Side-chain replacements in a minibinder against a VCBS repeat-containing protein

The target was a VCBS repeat-containing protein from Ktedonobacteria, possibly a single domain of it. The site was a set of strands carrying several hydrophobic side chains, together with the loops beside them.

Target sequence: MPRTFQIDARVGHNEQGSTASHFIAQNLHGRILVIEMPGGDVTKARVYTGPQLYGKDDDLIPVTLQFQDVNHDGRPDMIVEFKDTRLIYANDGTGFRPASAADDGLQVLPVQ

Starting binder, 68 residues: SPDNGVYPLNVPKDKDVNENSPEFKKLVKLLRKIKRKYGADVVRVIIQALAPYSPKLAKKLAKRVLGQ

The predicted pose of the binder on its target:
Amino acid sequence: MPRTFQIDARVGHNEQGSTASHFIAQNLHGRILVIEMPGGDVTKARVYTGPQLYGKDDDLIPVTLQFQDVNHDGRPDMIVEFKDTRLIYANDGTGFRPASAADDGLQVLPVQ
Amino acid sequence: SPDNGVYPLNVPKDKDVNENSPEFKKLVKLLRKIKRKYGADVVRVIIQALAPYSPKLAKKLAKRVLGQ
């Protein structure tokens, strides 16, 4: 099973907005998985499921996250990266949602 | 490396783990809900992420939620 990716990021998902969330991203037997713990509080854990990968050795592909405001609404959005794929989850102020057609013009800067 | 109690997770230290606390029971209830909706493997990911910060909590949750 590939390495679990973990990061803290301030994404505004608590009532105070300044408290960092803790994120876990993993390739779970080919299923792309992200878990958010607002304020590092495991009792508030939220699960975001991505696609199931079916290719040979696709269960070995690492998953990483980055956070950028890609739709210019002032909130950091979540970008889930695995292989050559970037999935964008838009931040609506309380959670993340898969990016929609209404989010035209999204731009992701390269990871440093 | 992560610092204890500030950056990654807000969990009780091993000496403060209490299976009878409302906080522990709330967490068991949440993890059982996640298990039902997403499967035991997702719960295992969450519990394994807790282990570096509170091995006793992780062990007790695995027993209560996964039967391990």

All structures and binding effects described here were computed, and none was measured. The binder met the site with an N-terminal loop and two helices. Its loop lay against target H22, M37 and G40, helix 1 ran along target V42, T43, V47 and T49, and helix 2 covered target I24, Q26, L28, L33 and I35. Each round made replacements in the best design so far, called the template, and was compared with it.

Round 1 was L27W, in helix 1, where the leucine packed on target V42 and T43. The predicted direction for binding was downward. Tryptophan kept both contacts, but binder L9 lost target M37 and binder L50 lost target V42. The large ring probably disturbed the packing around it.

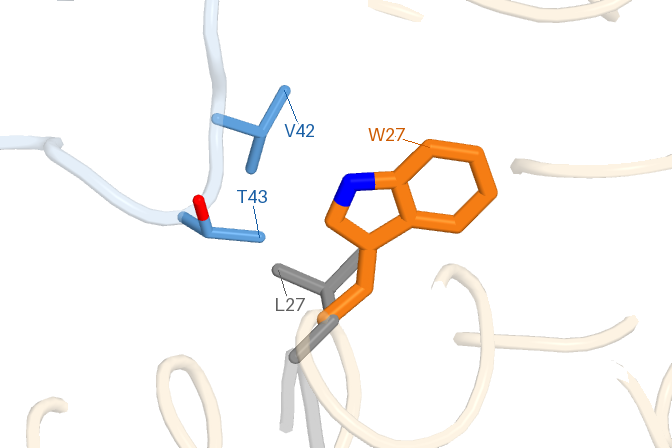
L27W beside target V42 and T43, with the old side chain gray, the new one orange and target residues blue. Only one of the repeated predictions is pictured each time, with dashes for its possible hydrogen bonds; the text follows the consensus of the predictions, so the two can differ.

Round 2 tried L9Y on the loop leucine that rested against target H22, M37 and G40. Predicted association was strongly disfavored relative to the template. Tyrosine reached H22 and M37 but not G40, suggesting that a rigid ring with a hydroxyl fitted this spot less well than a branched aliphatic chain.

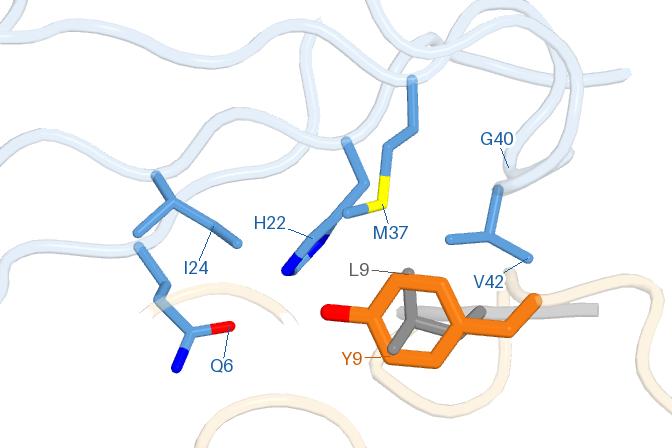
L9Y with target H22, M37 and G40.

Round 3 combined Y7K/V45Q. Binder Y7, in the loop, only grazed target D8, while V45 in helix 2 sat among target Q26, L28, L33 and I35. This form was predicted to perform far worse than the template. No reliable pose emerged. A polar amide in that mostly hydrophobic patch was a plausible cause, though the lysine could also have contributed.

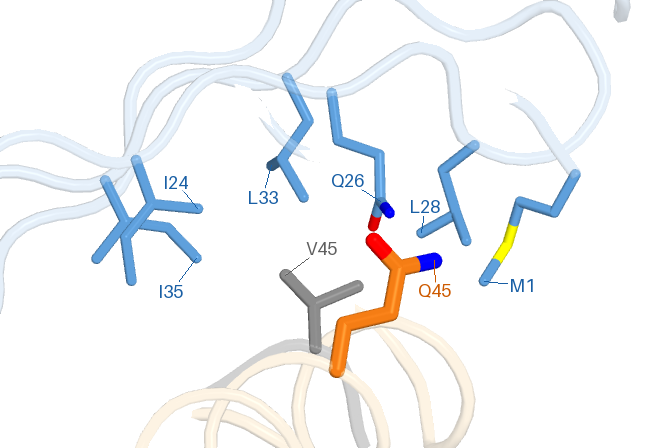
V45Q overlaid on the template's pose, near target Q26, L28, L33 and I35.

Round 4 paired N10L/V42Y. The backbone of binder N10 hydrogen-bonded to that of target G40, and binder V42, in helix 2, touched target L33 and V47. The variant was modelled as a much weaker binder, and its placement was uncertain. Leucine can make the same backbone bond as asparagine, so crowding by tyrosine was the simpler guess, but neither replacement was tested alone.

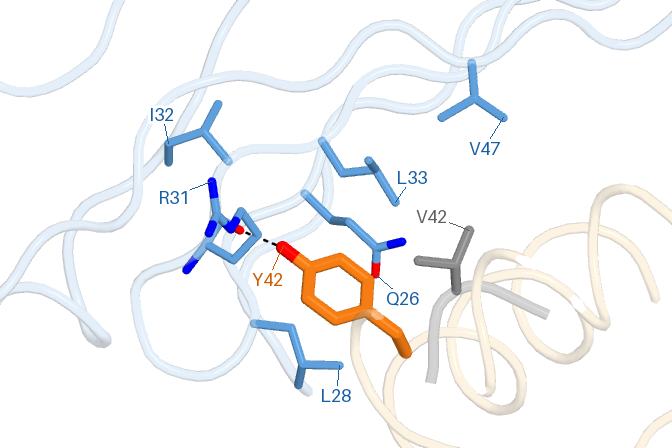
Binder V42Y near target L28, L33 and V47.

In round 5, L9D replaced the leucine lying on target H22, M37 and G40. It was predicted to weaken binding greatly, and no dependable complex was obtained. Aspartate is short and charged, so it would probably give up nonpolar contact and also pay for shedding its water.

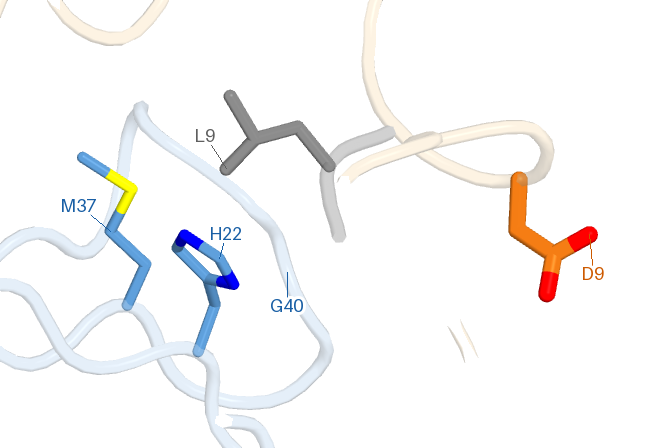
L9D overlaid on the template's pose, with target H22, M37 and G40.

Round 6 made L9Q/I34L, changing the same loop leucine and a helix 1 isoleucine that touched target V47. The computed trend in binding was steeply downward. The binder had no well-defined position on the target. Given the earlier results at position 9, glutamine looked more suspect than the conservative helix replacement, although the pair could not be separated.

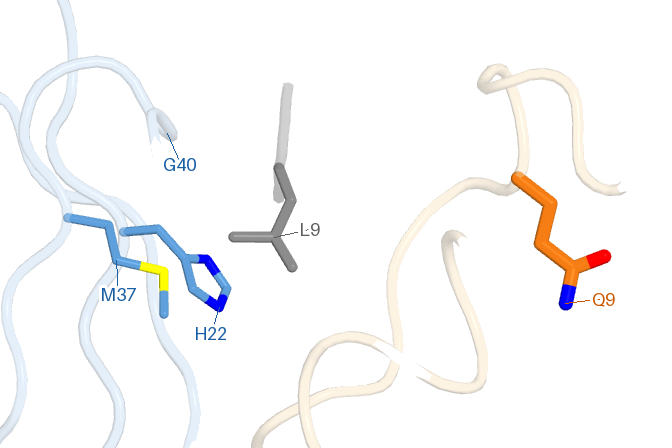
L9Q overlaid on the template's pose, with target H22, M37 and G40.

Round 7 tested L27I, at the leucine against target V42 and T43. Predicted association was favored over the template, and L27I was carried forward. Isoleucine packed on target V42 without T43. Binder Y7 settled onto target D8, while binder L9 lost M37. A compact branched side chain may have let the loop seat better, but this mixed exchange of contacts did not clearly explain the gain.

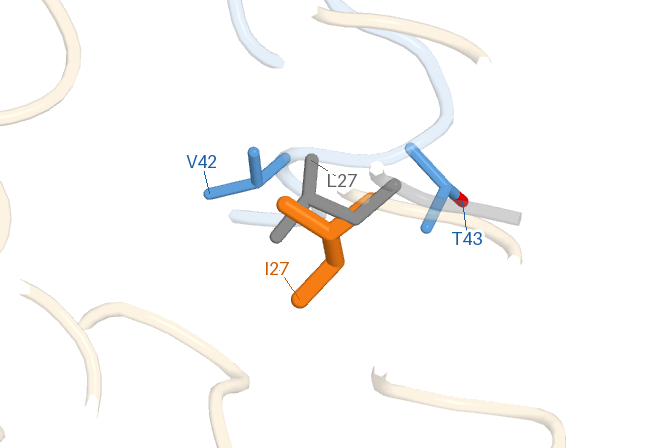
L27I beside target V42 and T43.

Round 8 was D41M, at a helix 2 aspartate that leaned on target L28. This form performed on a par with the template in the prediction and was not kept. Methionine touched the same leucine. Extra hydrophobicity apparently bought nothing here, perhaps because the position lay at the rim of the interface.

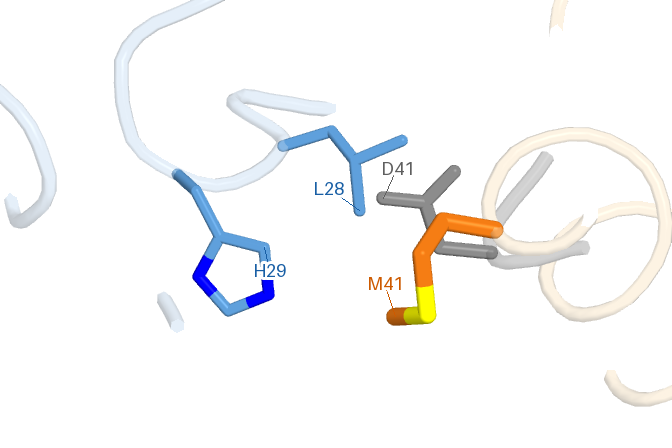
Binder D41M near target L28 and H29.

Round 9 tried L50I in helix 2, where the leucine contacted target V42. The variant was expected to be about as effective a binder, so the template stood. Isoleucine held that contact. Binder I46 gained target M37, but binder V45 and A49 lost target L33 and I24 respectively, a repacking whose effects seemed to cancel.

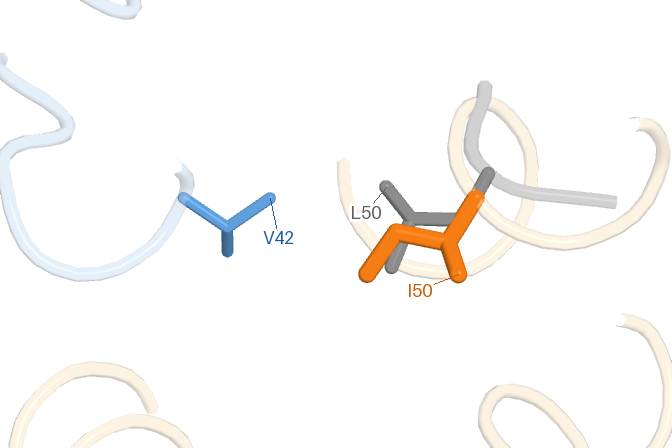
L50I beside target V42.

Round 10 combined I46S/A49L in helix 2, whose original residues rested on target I35 and I24 respectively. The pair was predicted to weaken binding severely. The model offered no trustworthy pose. Serine would remove hydrophobic surface and leucine would add bulk where a methyl group had fitted, so either could have been responsible.

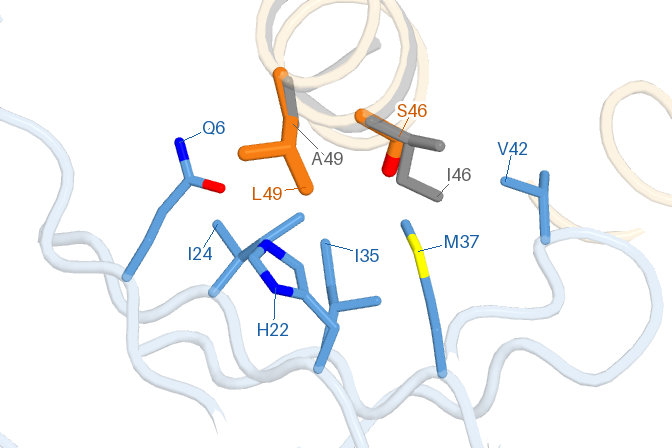
I46S/A49L overlaid on the template's pose, near target I24, I35 and M37.

Round 11 made Y7F/N10P in the loop, where Y7 packed on target D8 and N10 made the backbone bond to target G40. Predicted binding went sharply downward. Phenylalanine only brushed D8, and proline lay against target G40 and D41 without the hydrogen bond. Proline has no backbone NH and restricts the chain, which made it the likelier cause, though it was not isolated.

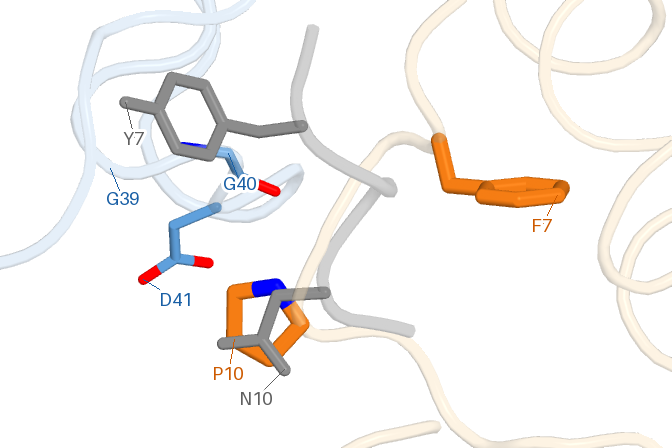
Y7F/N10P with the template overlaid, near target G39, G40 and D41.

Round 12 paired Y7Q/L9Q. In the template, Y7 touched target D8 and L9 touched target H22 and G40. Modelled association was heavily disfavored, and no convincing pose was found. Both designs with glutamine at position 9 had now fared this way, consistent with a need for a nonpolar residue there, though each carried a second replacement.

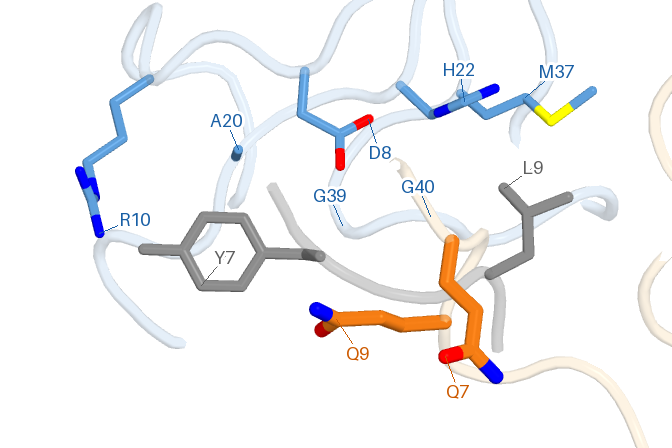
Y7Q/L9Q overlaid on the template's pose, near target D8, H22, M37 and G40.

Round 13 tested Y7F/Y38F, removing the hydroxyls from the loop tyrosine on target D8 and the helix 1 tyrosine on target V47 and T49. This form was computed to perform about as well as the template, which was retained. Binder F7 moved to target H22, and F38 kept both its partners. Neither hydroxyl seemed essential, which added to the suspicion of proline in round 11.

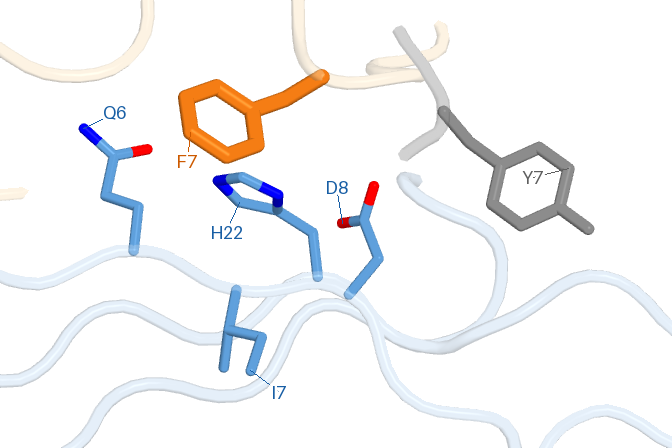
Y7F with the template overlaid, near target D8 and H22.

Round 14 made Y7L/L50R, at the residues touching target D8 and target V42 respectively. The variant was predicted to be a far weaker binder. Neither new side chain held a lasting contact, the pose shifted, the backbone bond to target G40 disappeared, and binder V45 lost target L33. Placing a charge against a valine, losing the aromatic ring, or both may have unseated the binder.

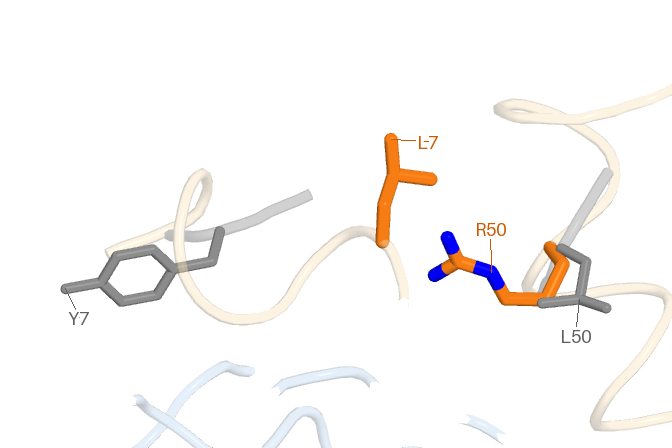
Y7L/L50R with the template overlaid and no target residue close enough to be drawn.

Round 15 combined V6H/V11S in the loop. Binder V6 hardly reached target D8, whereas V11 packed on target V42. The replacements were predicted to weaken binding substantially, leaving the pose unresolved. Serine would have removed a nonpolar contact just after the backbone bond, which seemed the larger loss, but the histidine could not be cleared.

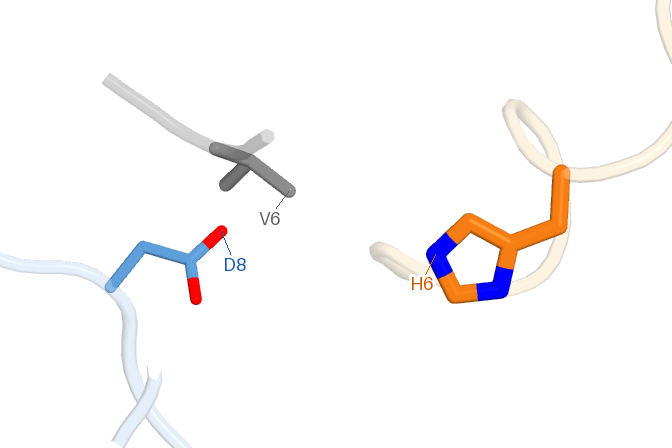
V6H overlaid on the template's pose, near target D8.

Round 16 was L9A, shortening the leucine on target H22 and G40. Computed binding moved strongly downward. Alanine made no consistent contact and binder Y7 came off target D8, although binder I27 picked up target T43. Being nonpolar was apparently not enough at position 9 without the length to reach the surface.

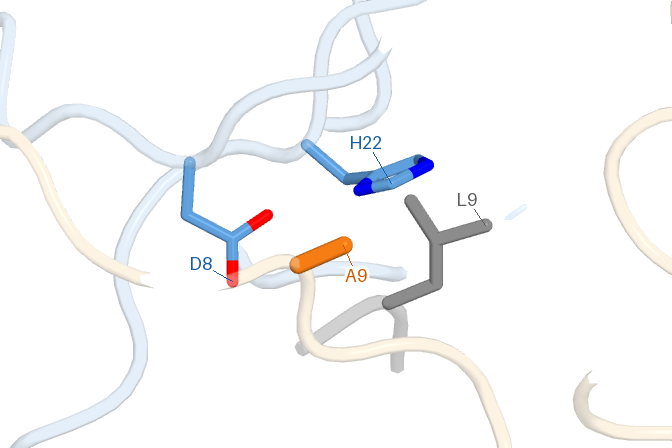
L9A with the template overlaid, near target D8 and H22.

Round 17 paired L30K/Q48R. Binder L30, in helix 1, lay on target T43 and A45, and Q48, in helix 2, had no stable contact. Association was predicted to be favored over the template, and both replacements were carried forward alongside L27I. Lysine kept the packing and added a hydrogen bond to the backbone of target A45, while arginine still made no lasting contact. Lysine's hydrocarbon stem and amino tip plausibly suited this spot, but a contribution from arginine could not be excluded.

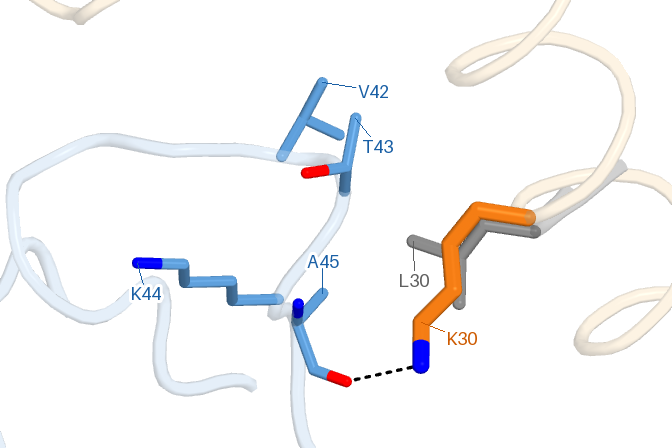
L30K beside target T43, K44 and A45.

Round 18 tried D41E/V45E in helix 2. The aspartate touched target L28, and the valine touched target Q26, L28, L33 and I35. This form performed far worse than the template in the calculation. Binder E41 stayed on L28, but E45 kept only Q26, and binder V42 lost target L33 and V47. As with glutamine in round 3, a polar group at position 45 probably suited the hydrophobic patch poorly, though again it was not tested alone.

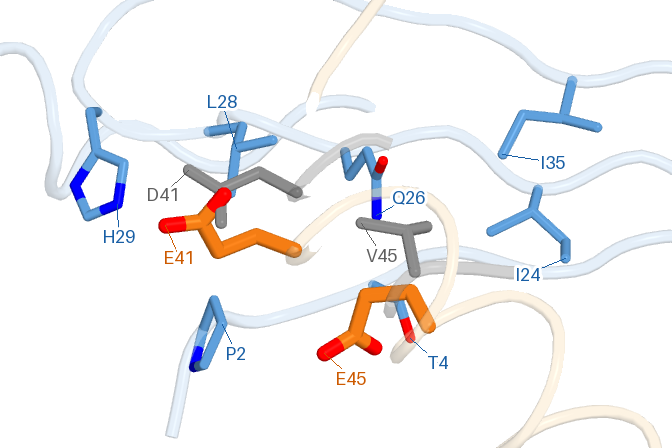
D41E/V45E near target Q26, L28, H29 and I35.

Round 19 tested L9M at the leucine on target H22 and G40. The variant was predicted to be a roughly equally effective binder and was not adopted. Methionine packed on target H22 and M37, while binder V45 lost target L33 and I35. A flexible nonpolar chain of about leucine's size seemed able to stand in where tyrosine, aspartate and alanine had not.

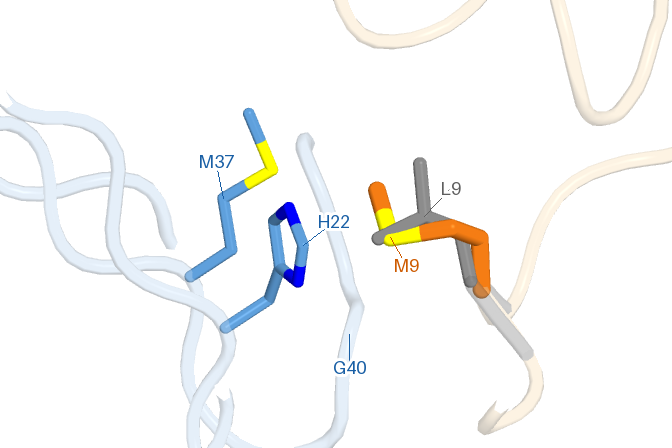
L9M with target H22, M37 and G40.

The best design overall was L27I/L30K/Q48R, with a confidently modelled interface and far better predicted binding than the start.

Final binder: SPDNGVYPLNVPKDKDVNENSPEFKKIVKKLRKIKRKYGADVVRVIIRALAPYSPKLAKKLAKRVLGQ

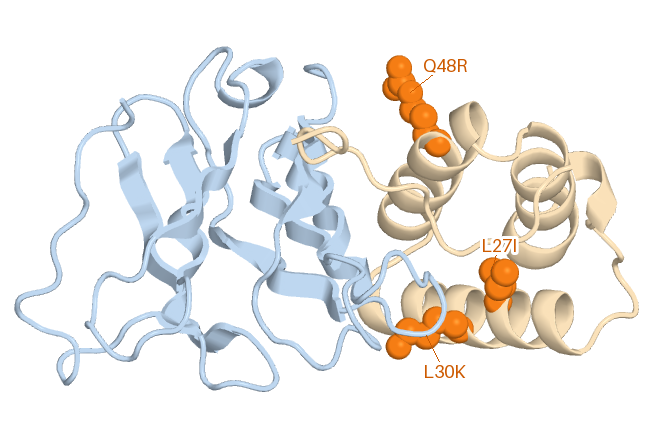
The final complex, with the target pale blue, the binder pale orange and the side chains that differ from the start as orange spheres.

Taken together, the predictions favored a medium-sized nonpolar side chain, leucine or methionine, at binder position 9 against target H22. They also favored keeping the backbone bond from binder N10 to target G40 and, less certainly, an aromatic ring at 7 and valine at 11. In helix 1 they preferred isoleucine at 27 against target V42 and T43, and lysine at 30 reaching the backbone of target A45, the latter seen only together with R48. Either aromatic residue tried at 38 served against target V47 and T49.

In helix 2, the predictions favored keeping binder V42, V45, I46 and A49 as a compact hydrophobic face over target I24, L28, L33, I35 and V47. Position 41 tolerated aspartate or methionine, and 50 leucine or isoleucine. The clearest things to avoid were a tiny, charged or aromatic residue at 9 and tryptophan at 27. On the weaker evidence of paired replacements, the predictions also argued against proline at 10, added bulk at 42 or 49, and polar or charged side chains at 11, 45, 46 or 50.